Client: The target is the ribosomal protein S18 acetylase RimI-like enzyme from Microbacteriaceae: MRIRSGDVSQPAEQQLLRDYFGYRAAAFPQAGGYTVTLPDPSQFDGVRGVFLVVDDDSGVPVGCGGIRMLAPDPARDGGAVRAEVKHVWLDPSTRGRGWAGQLLDALEQSARALGATELVLDTHHTLEAAARLYARTGFVPAEAYNDNPNATRWYRKPLDPPPADQHPDVPGRLEG

The starting nanobody, numbered sequentially along its chain, is: EVQLVESGGGLVQAGGSLRLSCVASGITDPNAAKAWYRQPPGNERDWVATIDGDDTEYADSVKGRFTVSRDNAKNTLYLQMNSLEPEDTATYYCWDFKEWIWGQGTLVTVSS

Consultant: All structures and outcomes here come from computation rather than measurement.

Client: Binder A33, in CDR1, only grazes target R132. What does A33W do?

Consultant: Predicted affinity decreases sharply, and no reliable pose emerges. An indole ring may be too bulky here.

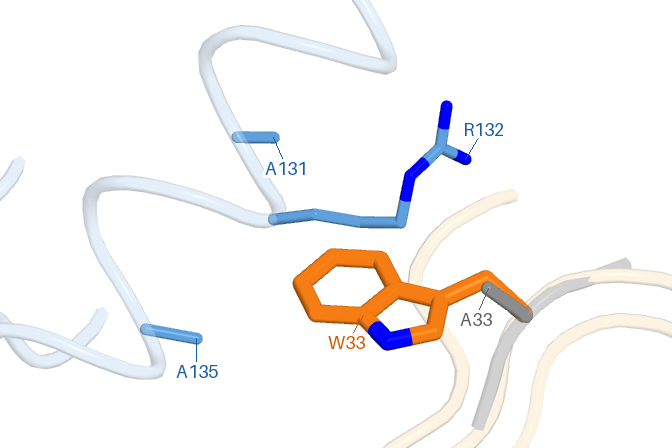
A33W near target A131, R132 and A135, with the old side chain gray, the new one orange and target residues blue. Dashes in these pictures mark polar contacts in a single prediction; a bond that most other predictions lack is treated as absent in the text.

Client: And D52W/F97L? Binder D52 in CDR2 forms a salt bridge with target R132, while F97 in CDR3 rests on target A131 and A135.

Consultant: This variant badly underperforms the starting design in silico. Its placement is uncertain, and this comparison alone cannot separate the mutations.

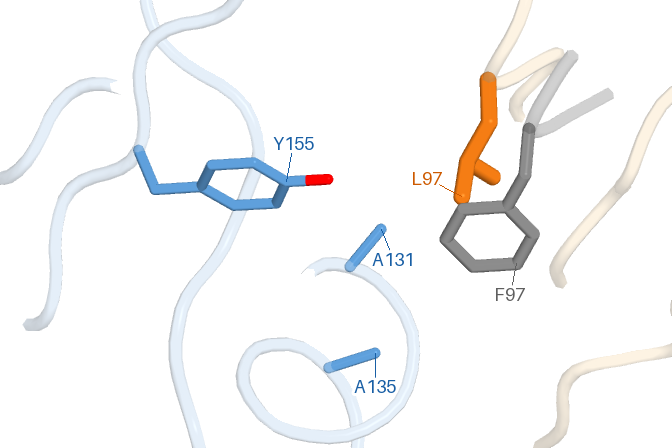
F97L beside target A131, A135 and Y155.

Client: Binder W95, in CDR3, lies against P141 in a target loop. How does W95Y fare?

Consultant: It is far inferior by the score, with no dependable pose. The smaller ring perhaps covers the proline less well.

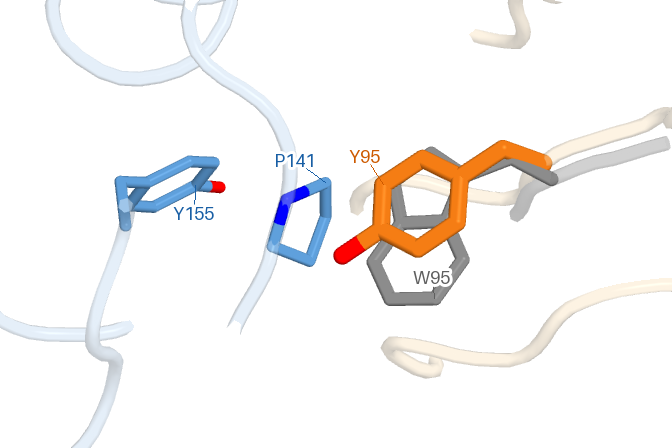
W95Y with target P141 and Y155.

Client: What about K34R/K98E? Binder K34 in CDR1 has no stable target contact, and K98 in CDR3 just brushes target R153.

Consultant: Predicted affinity decreases, and the pose is unresolved. Such faint original contacts don't explain the loss.

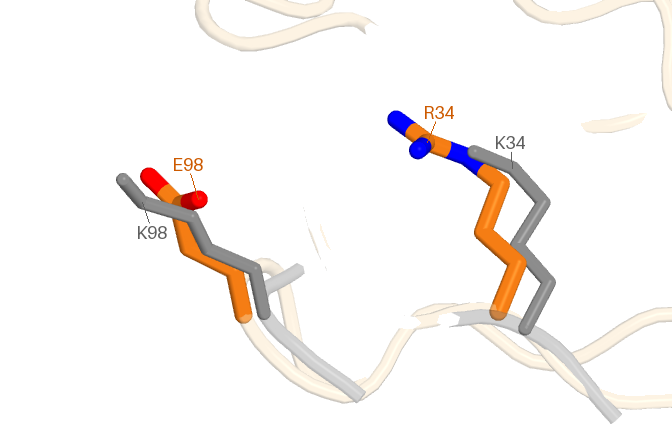
K34R/K98E, with no target residue near enough to draw.

Client: Binder W100 in CDR3 covers target P141, R153 and Y155, sharing the proline with W95. What happens with W95Y/W100Q?

Consultant: The variant underperforms heavily in silico and cannot be placed reliably. W95Y alone already costs a lot, so the glutamine's share is unknown.

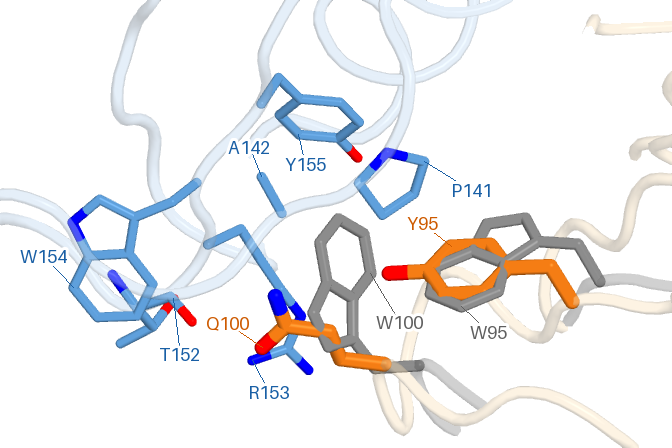
W95Y/W100Q among target P141, R153, Y155 and their neighbours.

Client: And W95L, putting an aliphatic side chain where the binder's indole meets target P141?

Consultant: Predicted affinity drops steeply, leaving no trustworthy pose. Since neither tyrosine nor leucine substitutes, the position probably needs tryptophan's broad, flat face.

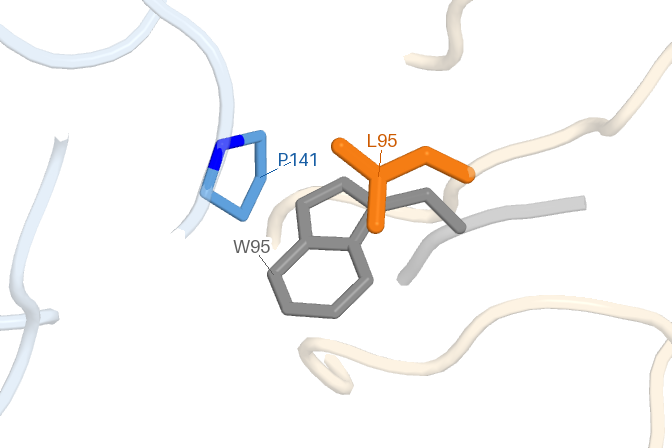
W95L next to target P141.

Client: D52V/W100D changes the binder's salt bridge partner for target R132 and its ring over target P141, R153 and Y155. What is the result?

Consultant: By the score, it is far inferior to the start, and its contacts are uncertain. Lost charge pairing, lost aromatic packing or both could be responsible.

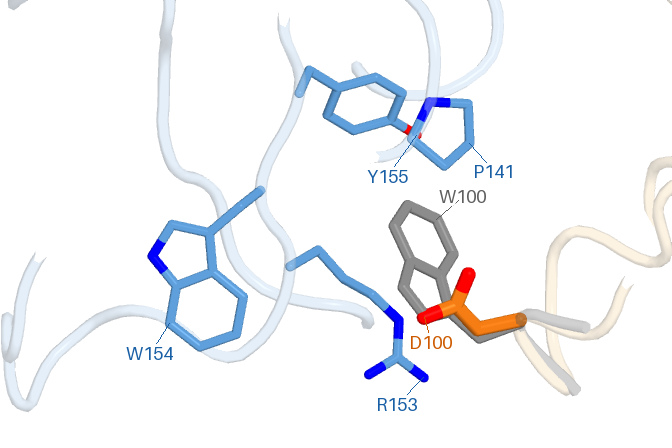
W100D laid onto the earlier design's pose, with target P141, R153, W154 and Y155.

Client: What does D52L do alone, at the position paired with target R132?

Consultant: It brings a large decrease in predicted affinity and no settled pose. Leucine is shaped much like aspartate but uncharged, which suggests that the carboxylate matters beside this arginine.

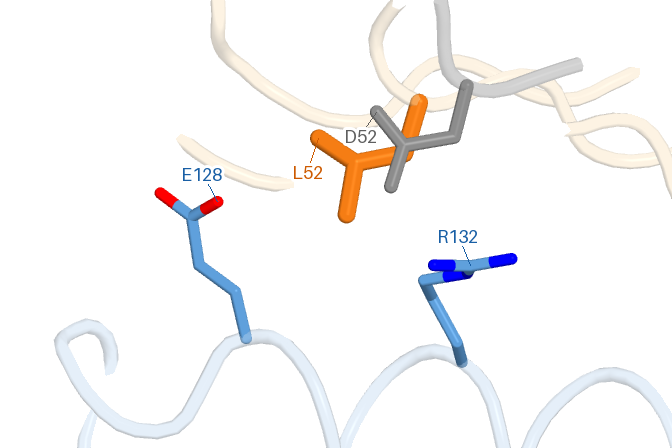
D52L near target E128 and R132.

Client: And F97L alone, where the binder's phenyl ring meets target A131 and A135?

Consultant: It outperforms the start in silico and becomes the best design so far. L97 sits against target A131 and R132. In the binder's framework, Y37 and W47 gain hydrogen bonds to the target backbone at F139 and A135 respectively, and E44 now packs against target R156, though binder E57 loses its salt bridge to target R136. A smaller side chain may let the nanobody settle closer to the helix. This also points to D52W as the likely liability in D52W/F97L.

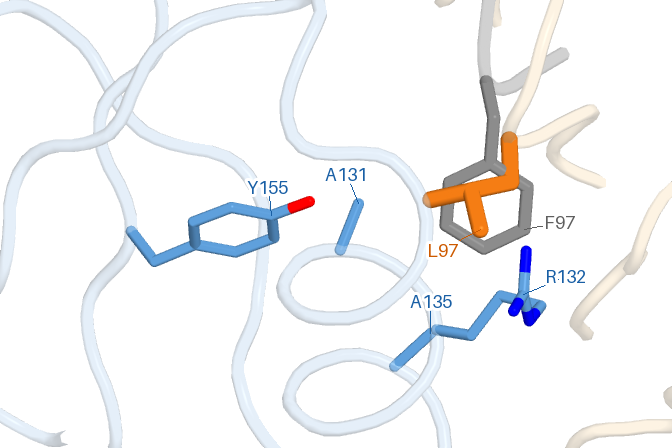
F97L with target A131, R132, A135 and Y155.

Client: With F97L carried forward, binder D52 pairs with target R132 and R136, and L97 touches target A131 and R132. How does D52S/L97V do?

Consultant: Predicted affinity decreases greatly, and no clear pose is found. Losing the carboxylate is a plausible cause, given D52L, but neither mutation is isolated here.

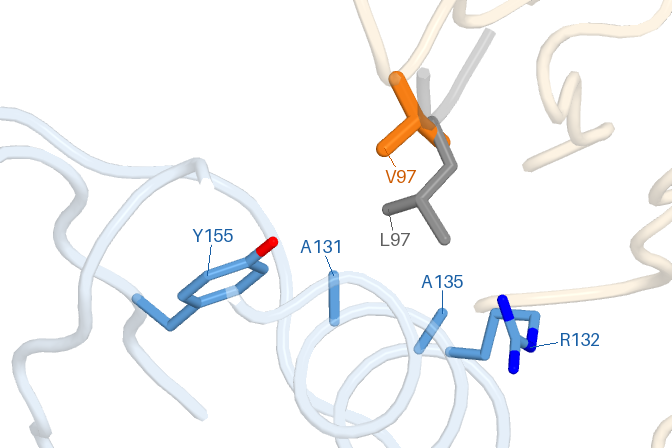
L97V beside target A131, R132, A135 and Y155.

Client: Binder A33 still lightly touches target R132. What about A33K?

Consultant: It is much inferior by the score, with an uncertain placement. Lysine would bring positive charge near the arginine, but tryptophan also fares poorly, so size may be the shared problem.

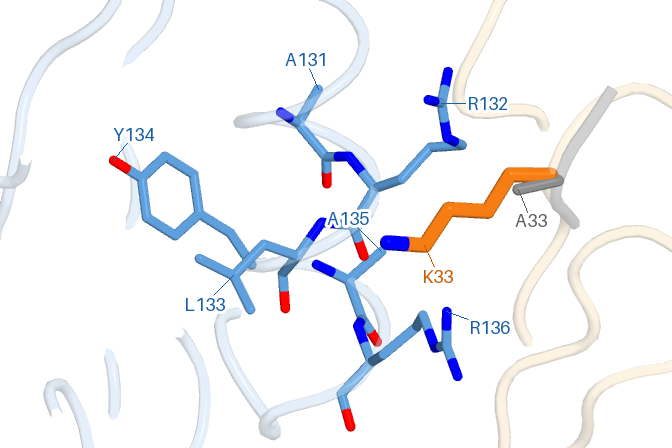
A33K laid onto the earlier design's pose, along target A131 through R136.

Client: In this design, binder K98 skims target E128. What does K98Q give?

Consultant: It underperforms by a wide margin in silico and lacks a reliable pose. That marginal contact doesn't account for so large a loss.

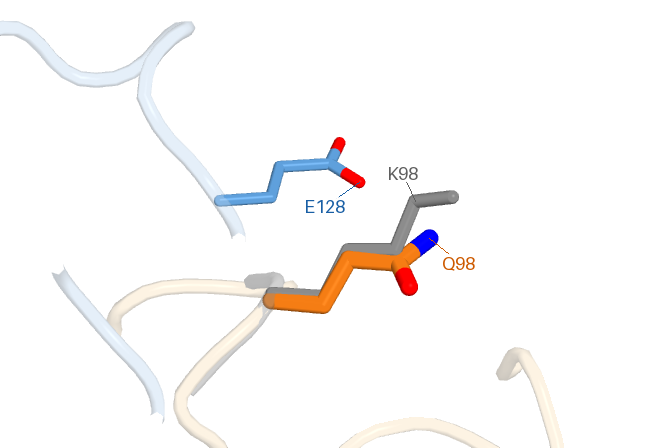
K98Q laid onto the earlier design's pose, with target E128.

Client: And L97I, which moves the branch in the side chain lying against target A131 and R132?

Consultant: Predicted affinity is essentially unchanged, so leucine stays. I97 contacts target A131 and A135, suggesting that this patch of helix accepts either aliphatic shape.

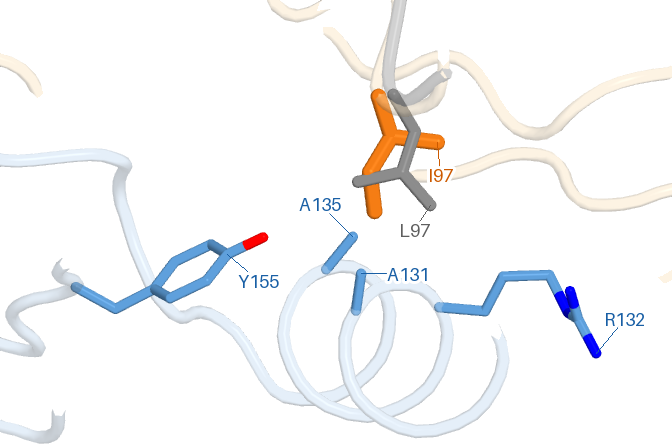
L97I near target A131, R132, A135 and Y155.

Client: Binder E57, in CDR2, leans on target R136 without its original salt bridge. How does E57S compare?

Consultant: Predicted affinity increases, making E57S/F97L the best design so far. S57 still touches target R136, so the contacts offer no clear explanation. Perhaps a small polar residue fits more easily than an unpaired glutamate.

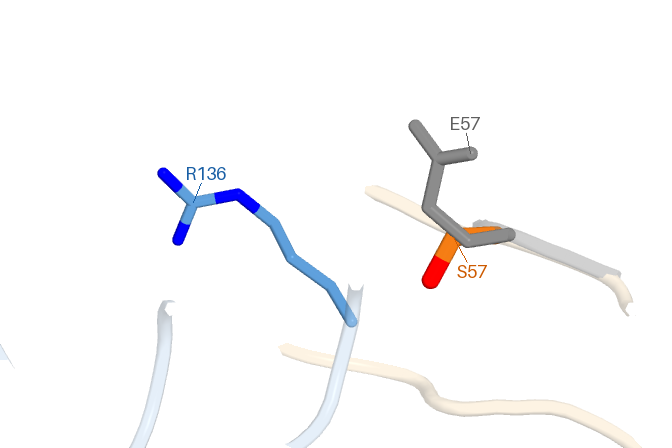
E57S beside target R136.

Client: With E57S kept, binder K98 forms a salt bridge with target E128. What does K98Q do in this setting?

Consultant: The variant is inferior by the score. Q98 only brushes target R153, and binder E44 ends up near the like-charged target E118. Either the lost pairing or that repulsion might contribute, though glutamine also underperforms when there is no bridge to lose.

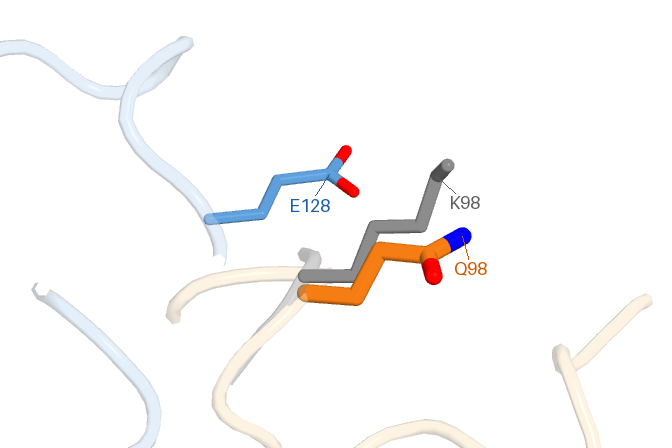
K98Q with target E128.

Client: What about L97V/K98E? Binder L97 now contacts target A131, R132 and A135, with a backbone hydrogen bond to target R153, while K98 pairs with target E128.

Consultant: It outperforms the best design so far in silico, and both mutations are kept. V97 rests on target A131, and E98 makes a backbone hydrogen bond to target R153, despite lying near the negative target E128. Binder A33 now packs against target R132, and D52 regains a salt bridge to target R136. The compact valine may allow a fit that outweighs the repulsion, but neither mutation can take the credit alone. The bridge to target E128 is evidently dispensable here, and since each mutation also appears in a losing pair, context seems to matter.

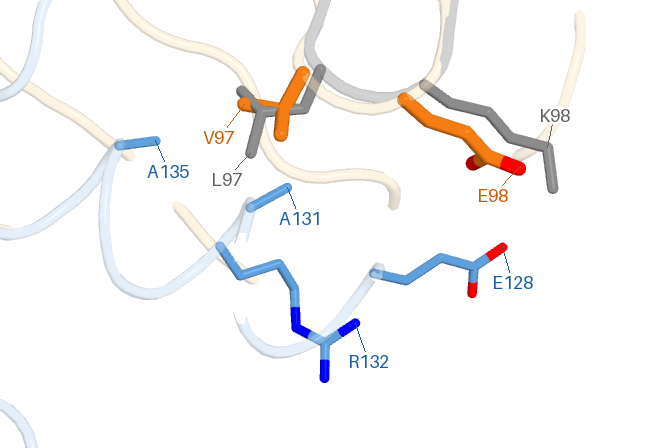
L97V/K98E with target E128, A131, R132 and A135.

Client: Which design is best overall?

Consultant: The one carrying E57S/F97V/K98E, which is far superior to the start by the score and has a confidently predicted interface: EVQLVESGGGLVQAGGSLRLSCVASGITDPNAAKAWYRQPPGNERDWVATIDGDDTSYADSVKGRFTVSRDNAKNTLYLQMNSLEPEDTATYYCWDVEEWIWGQGTLVTVSS

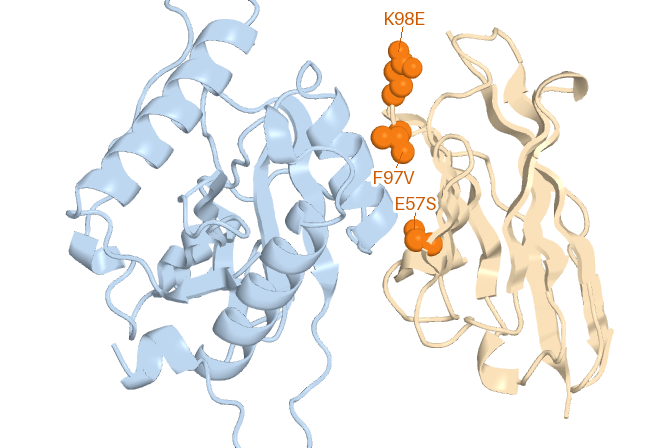
The whole final complex, with the target pale blue, the binder pale orange and side chains that differ from the start as orange spheres.

Client: So what does this target want from a binder?

Consultant: Around target P141, the predictions favor broad aromatic side chains. Binder Y37, W95, W100 and W102 all meet that proline, and W100 also reaches R153 and Y155 on a target strand. Of these, only W95 is varied alone, and both smaller replacements fare badly. The framework adds E44 paired with target R156, while binder Y37, W47 and T50 hydrogen-bond to the target backbone, though none of those is varied.

Along the target helix, the predictions favor aspartate at binder position 52, pairing with target R132 and R136, and compact residues nearby: alanine at 33, a modest aliphatic side chain at 97, and serine at 57, which in the final design hydrogen-bonds to the backbone of target R136. They argue against bulk at 33, removing the charge at 52, shrinking W95 and glutamine at 98. Glutamate at 98 is supported only alongside V97 and S57, so those three are best carried together.